The target is known as Secreted protein.

Target sequence: MRKIAKASLVALSAGVLALTQVGSAQAAPYWNKTVKCRQKDWDGRNIPTRTGNSELGWNHFSGRHNIRTCRIVNAPLNGKPDKNDGRGGLEYWGYAFDGKHRTVQIVVKAQVTRRTQDKRYDAGKGRMIGVITAFCKGMTKCPNWMNQSTATFMP

Starting binder: MEEELEELSPKAKAEALELSIEDIDASTNDPEEIVERMFELMRYFQKVKDLLRKLQEGKAPEEVVEEVFELMNKALSLYMELKEKLEKLLQ

Backbone model:
């Protein structure tokens, strides 16, 4: 055990922890908890997509991936989770088609716990974080036809 | 039934699914049969989706994955045909 100075290491550790705690308490990131979309999955979870911010929710993925309708997000959620990380992170797959274009797989990732796994975000008592992100597999932007009313979806 | 499918190799499962979709008759014009076939295709679609998930988890050869994805496209095509037919009959 390398202890250069026990008092110095303790003081530095306590000082760093005290400064870190104060900074963290004042630096909690803002996010908009307003529900933009909502979908009940087949296990009975009522999963929200919140407006969010640049890190999670609608504002995180909609512009980035060209998703402009709740139908794209809700379709995968209208089924059972396809992956479960055991820490409240669930992944749902859905499929978009219109009879003219190649079928596109949609991936939705949700956190169905009160807080994100890194504890940076808190939805509040009795609520879940909801959808973190949504995207079309294998492409940066979902094709425009998926945003049109003629698109059909399967969970 | 589902246990029997899960015991088969991925290629054998794909072949079984290819055969079973041929039994789904999309030519009917009876609204009740159309609805029944649409539900049958939804169930079929879920079996194909489950196989795709397992193939991806097992890192199966891309040719097998594409073969199964084409079964998904066949099911979706039949579903759309029936949906359009039903909408016309109910207008």
């Amino acid at each position: 055990m390398r202890k250069i100075a026990k008092a110095s290491l303790v003081a530095l550790s306590a000082g760093v922890l005290a400064l870190t705690q104060v900074g963290s308490a004042q630096a909690a990131p803002y996010w908009n908890k307003t529900v933009k979309c909502r979908q009940k999955d087949w296990d009975g979870r009522n999963i929200p997509t919140r407006t969010g911010n640049s890190e999670l929710g609608w504002n995180h993925f909609s512009g980035r991936h060209n998703i402009r309708t709740c139908r794209i997000v809700n379709a995968p959620l209208n089924g059972k989770p396809d992956k479960n990380d055991g820490r409240g992170g669930l992944e749902y797959w859905g499929y978009a088609f219109d009879g003219k274009h190649r079928t596109v797989q949609i991936v939705v990732k949700a956190q169905v716990t009160r807080r994100t796994q890194d504890k940076r975000y808190d939805a509040g008592k009795g609520r879940m974080i909801g959808v973190i992100t949504a995207f079309c597999k294998g492409m940066t932007k979902c094709p425009n036809w998926m945003n049109q009313s003629t698109a059909t979806f399967m969970p | 039934m589902e246990e029997e499918l899960e015991e088969l190799s991925p290629k054998a499962k794909a072949e079984a699914l290819e055969l079973s979709i041929e039994d789904i008759d999309a030519s009917t014009n009876d609204p009740e049969e159309i609805v029944e076939r649409m539900f049958e295709l939804m169930r079929y679609f879920q079996k194909v989706k489950d196989l795709l998930r397992k193939l991806q988890e097992g890192k199966a050869p891309e040719e097998v994955v594409e073969e199964v994805f084409e079964l998904m496209n066949k099911a979706l095509s039949l579903y759309m045909e029936l949906k359009e037919k039903l909408e016309k009959l109910l207008q």

All structures and outcomes here were computed, and none was measured experimentally.

## Variant 1: Glu66Arg

The takeaway for Glu66Arg was that predicted binding deteriorated. On binder helix 4, Glu66 had formed a salt bridge with the target's Arg102, whereas arginine found no steady partner. Swapping an attraction for like charges probably hurt. The binder's Phe69 also lost target Thr103, though its Lys83 gained packing on target Thr152. The starting design remained the running best.

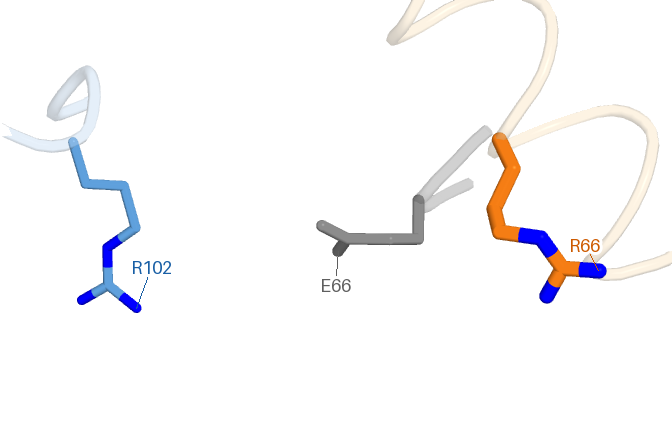
Glu66Arg beside target Arg102, with the old side chain gray, the new one orange and target residues blue. Dashes in these pictures mark polar contacts in a single prediction; a bond that most other predictions lack is treated as absent in the text.

## Variant 2: Glu70Ile, Tyr79His, Lys83Arg

I'd call Glu70Ile, Tyr79His and Lys83Arg together a predicted loser for binding. On helix 4, Tyr79 had rested against target Phe97 and Met154, but the smaller, more polar histidine only grazed Met154. Arg83 lost lysine's faint touch on target Thr152, and neither residue at 70 made steady contact. I suspected position 79, though the combination couldn't establish that.

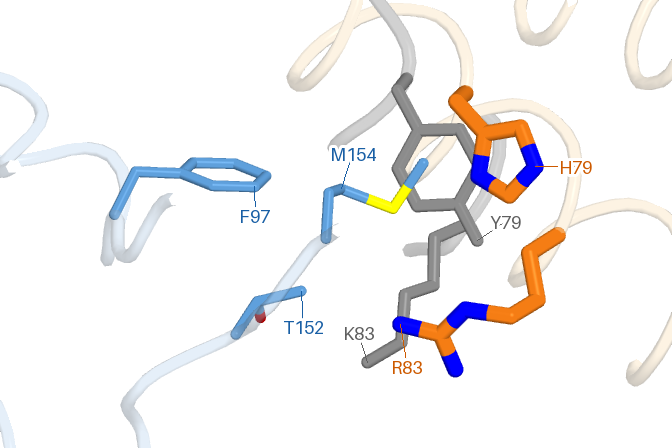
Tyr79His and Lys83Arg with target Phe97, Thr152 and Met154.

## Variant 3: Leu52Gln

All told, the Leu52Gln variant was predicted to bind more strongly. Leu52, on helix 3, had only brushed the target's Tyr95, while glutamine hydrogen-bonded to it. An amide can donate and accept hydrogen bonds, which likely suited this spot better than leucine's hydrocarbon. This became the running best.

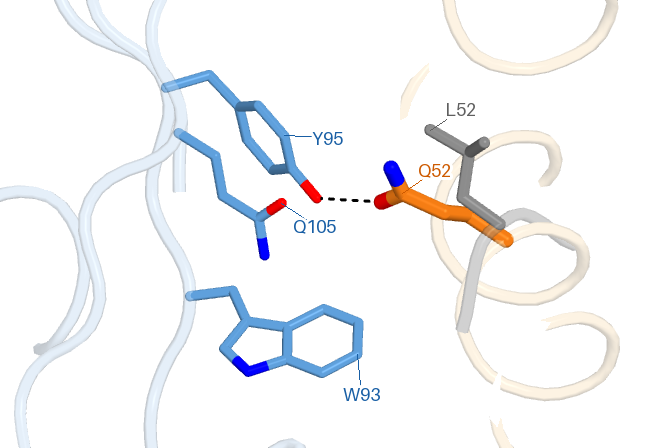
Leu52Gln with target Trp93, Tyr95 and Gln105.

## Variant 4: Tyr79Arg

My note on Tyr79Arg read: probably a far worse binder. Arginine still leaned on target Met154 but gave up tyrosine's contact with Phe97. A flexible, charged side chain was presumably a poor substitute for a broad ring on this hydrophobic patch.

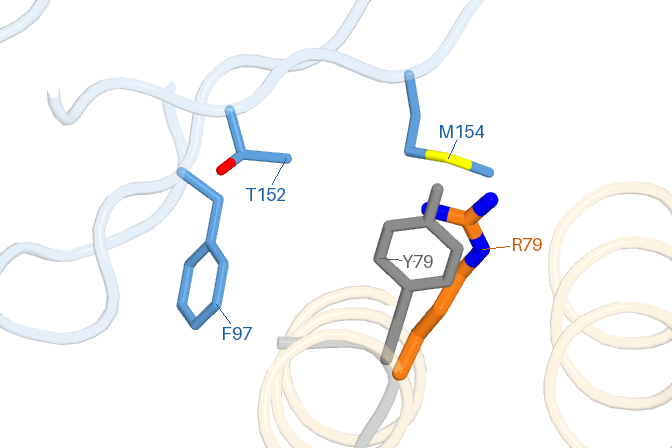
Tyr79Arg with target Phe97, Thr152 and Met154.

## Variant 5: Phe45Ser, Gln52Val, Lys83Leu

Here's what Phe45Ser, Gln52Val and Lys83Leu did: they sharply lowered predicted affinity. On helix 3, Phe45 had covered target Tyr95 and Met154, while little serine offered only a hydrogen bond to the Pro155 backbone. Val52 couldn't hydrogen-bond to Tyr95, and Leu83 lost Thr152. Neighboring contacts shifted too, with binder Gln46 losing its bond to Pro155. Removing the ring looked costly, but no single mutation could be blamed.

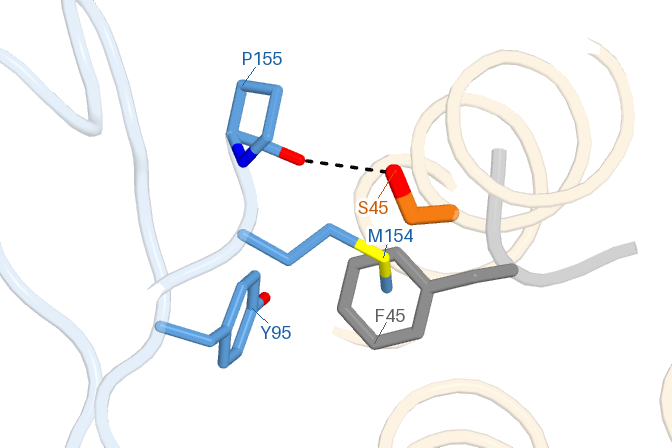
Phe45Ser with target Tyr95, Met154 and Pro155.

## Variant 6: Phe69Met

For Phe69Met, the upshot was weaker predicted binding. Phe69, on helix 4, had lain against Thr103 in a target loop, and methionine made no lasting contact. Both are hydrophobic, so the ring's shape and rigidity may have been what mattered.

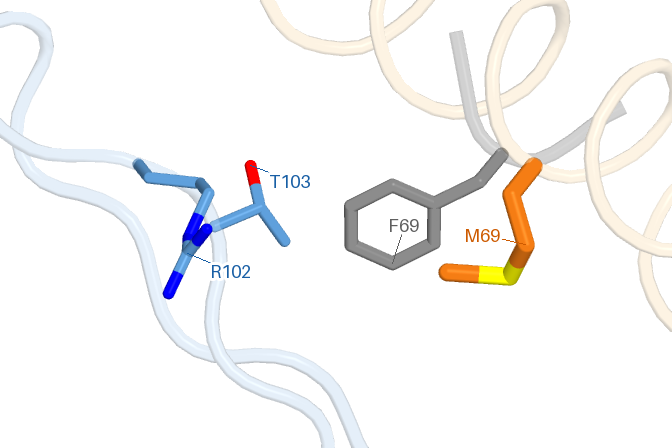
Phe69Met with target Arg102 and Thr103.

## Variant 7: Tyr79Phe

I'd call Tyr79Phe neutral for predicted binding. Phenylalanine sat against target Phe97 and Met154 just as tyrosine had. Alongside the histidine and arginine results, this suggested that the hydrophobic ring did the work and the hydroxyl was dispensable. The running best kept Tyr79.

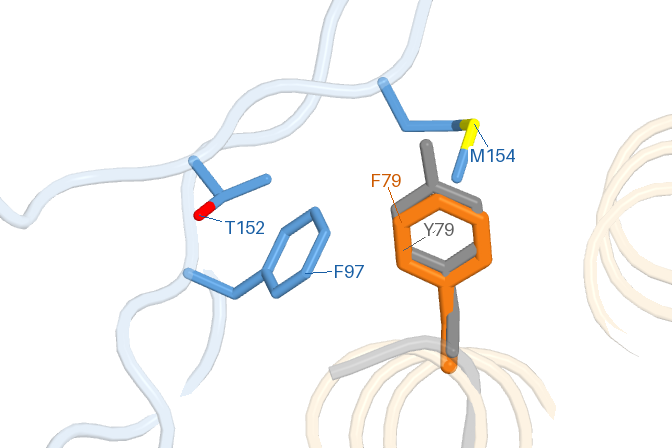
Tyr79Phe with target Phe97, Thr152 and Met154.

## Variant 8: Phe45Tyr

Overall, the Phe45Tyr variant was expected to bind about as well as the running best. Tyrosine preserved the packing on target Tyr95 and Met154 and added hydrogen bonds to the backbone of Met154 and Pro155. Binder Lys49 and Asn73 also gained backbone bonds to the target. However, binder Met42 lost Met154, Gln46 lost Pro155 and Gln52 lost Tyr95. Gains and losses seemingly canceled, and Phe45 stayed.

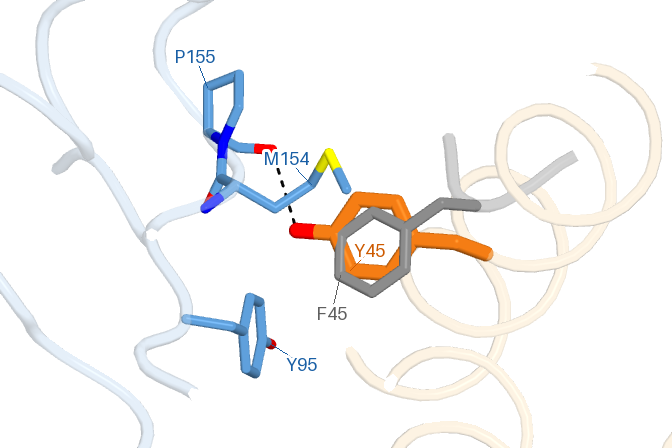
Phe45Tyr with target Tyr95, Met154 and Pro155.

## Variant 9: Asn73Tyr

I marked Asn73Tyr as probably a much worse binder. Asn73, on helix 4, had hydrogen-bonded to target Thr103. Tyrosine dropped that bond and settled against target Phe97, which binder Tyr79 stopped touching. The bulky ring apparently disrupted existing packing while sacrificing a well-placed polar contact.

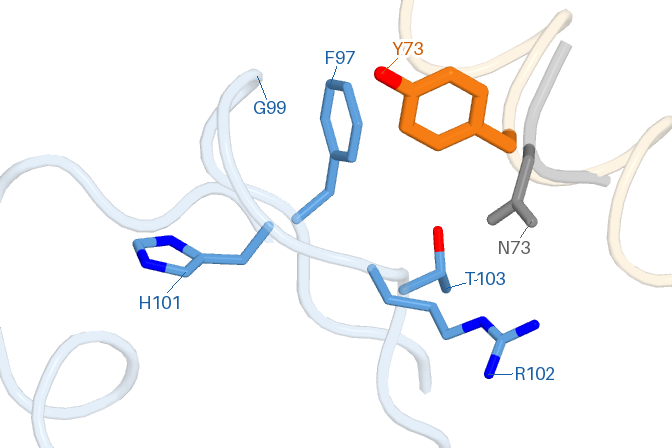
Asn73Tyr with target Phe97, Gly99, His101, Arg102 and Thr103.

## Variant 10: Lys49Tyr, Gln52Ala, Glu70Met

Together, Lys49Tyr, Gln52Ala and Glu70Met cut predicted affinity steeply. On helix 3, Lys49 had made a salt bridge with target Asp82, hydrogen-bonded to the Trp93 backbone and lain along Trp93, Tyr95 and Pro155. The binder now adopted a different pose, with Tyr49 against Tyr95 and Gln105. Ala52 lost the Tyr95 hydrogen bond, and position 70 still had no steady partner. Lysine's long nonpolar stem and charged tip may have been hard to replace, though its loss wasn't isolated.

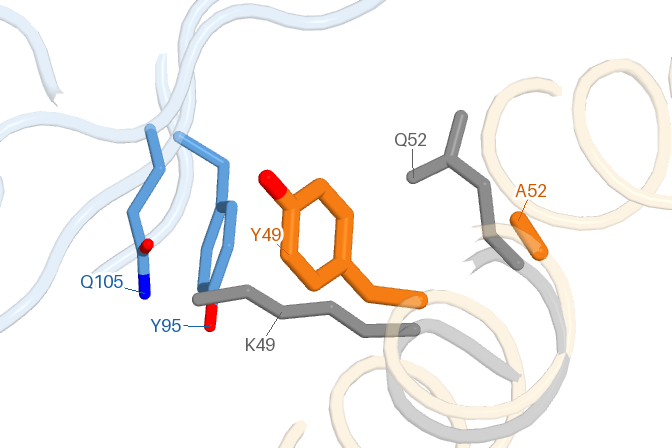
Lys49Tyr and Gln52Ala with target Tyr95 and Gln105, the old binder overlaid on the new pose.

## Variant 11: Lys49Met, Leu76Trp, Lys83Asn

The takeaway for Lys49Met, Leu76Trp and Lys83Asn was a severe drop in predicted binding. No reliable pose emerged, so new contacts couldn't explain it. Methionine lacked the charge that had paired Lys49 with target Asp82. Tryptophan might have crowded Leu76's place on helix 4 against target Phe97 and Met154, while asparagine shortened the side chain that had reached Thr152.

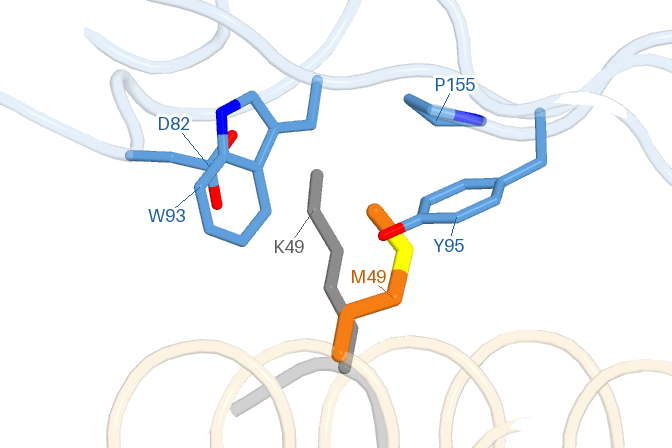
Lys49Met with target Asp82, Trp93, Tyr95 and Pro155, the variant overlaid on the earlier design's pose.

## Variant 12: Phe45Trp, Lys49Tyr, Asn73Tyr

I'd call Phe45Trp, Lys49Tyr and Asn73Tyr a heavy predicted loser. The binder couldn't be placed with confidence. The mutations enlarged the ring that had met target Tyr95 and Met154 and removed the partners of Asp82 and Thr103. Asn73Tyr had already fared badly alone, so this said little about the other mutations.

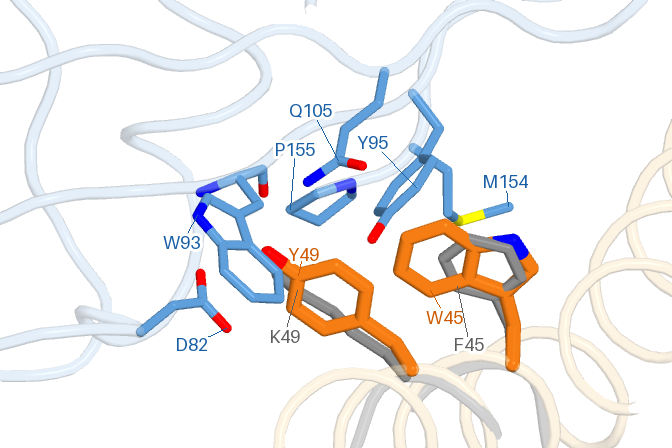
Phe45Trp and Lys49Tyr with target Asp82, Trp93, Tyr95, Gln105, Met154 and Pro155, the variant overlaid on the earlier design's pose.

## Variant 13: Phe45Trp, Lys49Leu, Arg53Lys

All told, the variant with Phe45Trp, Lys49Leu and Arg53Lys was predicted to bind far more weakly. Its pose was also uncertain. Arg53, on helix 3, had rested on target Trp93 and joined Lys49 in pairing with Asp82. Lys53 kept a charge but lacked arginine's flat head, Leu49 had no charge, and Trp45 added bulk. Any of these could have contributed.

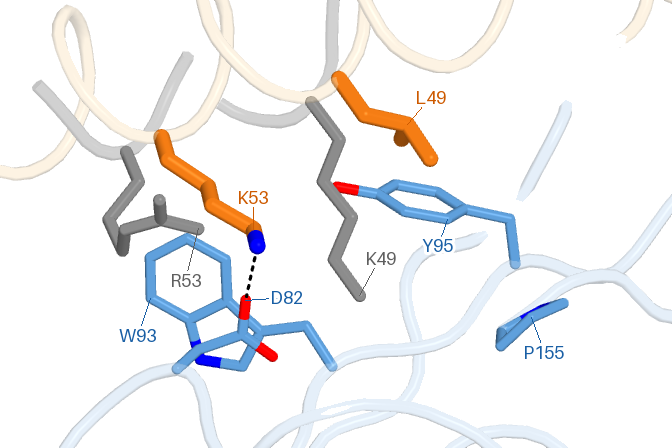
Lys49Leu and Arg53Lys with target Asp82, Trp93, Tyr95 and Pro155.

## Variant 14: Arg53Glu, Glu70Pro, Tyr79Asp

My note on Arg53Glu, Glu70Pro and Tyr79Asp read: probably a far poorer binder. With no trustworthy pose, I could only infer why. Glu53 might have repelled target Asp82, proline could have kinked helix 4, and Asp79 put a charge where a ring had met target Phe97 and Met154.

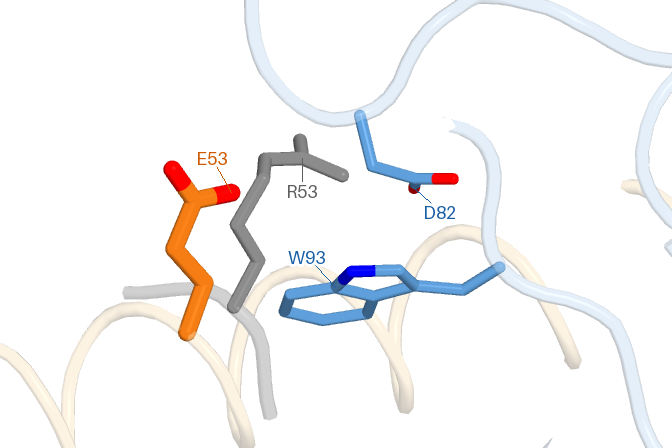
Arg53Glu with target Asp82 and Trp93.

## Variant 15: Leu19Lys, Ser20Lys, Met80His

Here's what Leu19Lys, Ser20Lys and Met80His did: they greatly raised predicted affinity. On helix 4, Met80 had touched target Phe97 and Asp98. Histidine kept those contacts, reached Gly99 and hydrogen-bonded to the Asp98 backbone, so a polar ring seemed to suit this loop. Binder Gln52 also gained packing on target Trp93 and a hydrogen bond to Gln105, while Asn73 bonded to the Thr103 backbone.

Positions 19 and 20, on helix 2, had no steady target contact before or after. His80 was the likeliest contributor, but the lysines could have acted indirectly. All three mutations were carried forward.

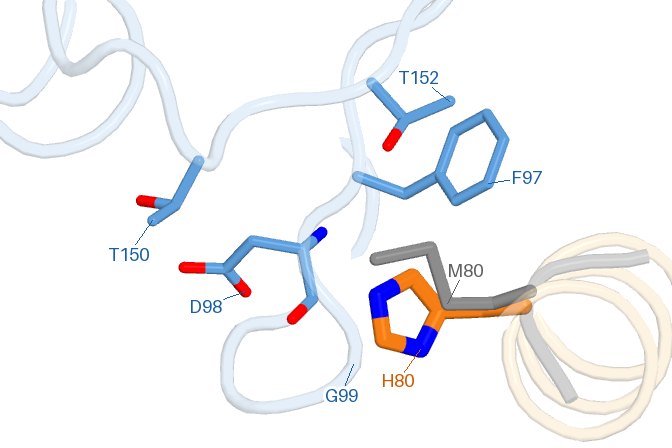
Met80His with target Phe97, Asp98, Gly99, Thr150 and Thr152.

## What the predictions favored

The overall best combined Leu19Lys, Ser20Lys, Leu52Gln and Met80His. It had a confidently modelled interface and was predicted to bind far better than the starting design.

Final binder: MEEELEELSPKAKAEALEKKIEDIDASTNDPEEIVERMFELMRYFQKVKDLQRKLQEGKAPEEVVEEVFELMNKALSLYHELKEKLEKLLQ

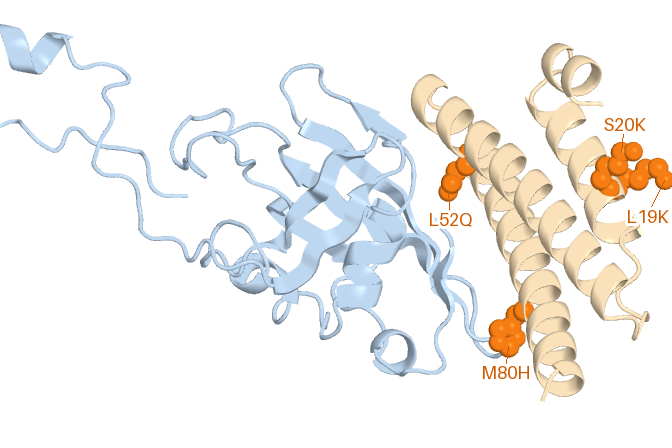
The final complex, with the target pale blue, the binder pale orange and side chains that differ from the start as orange spheres.

The predictions favored a hydrophobic core on binder helices 3 and 4, facing the target's Tyr95, Phe97 and Met154. Phenylalanine or tyrosine served at binder positions 45 and 79, supported by Met42, Met72 and Leu76, and Phe69 outperformed methionine near target Thr103.

Around that core, they favored matched polar partners: Glu66 for target Arg102, Gln52 for Tyr95 and Gln105, and Asn73 for Thr103. Lys49 and Arg53 beside target Asp82 and Trp93, and His80 beside the Asp98 loop, also looked valuable, though those positions were only changed in combinations.

The changes to avoid, by these predictions, were a positive charge facing Arg102, a charged replacement for the ring at 79, a bulky ring at 73 and, less certainly, shrinking position 45 or removing Lys49.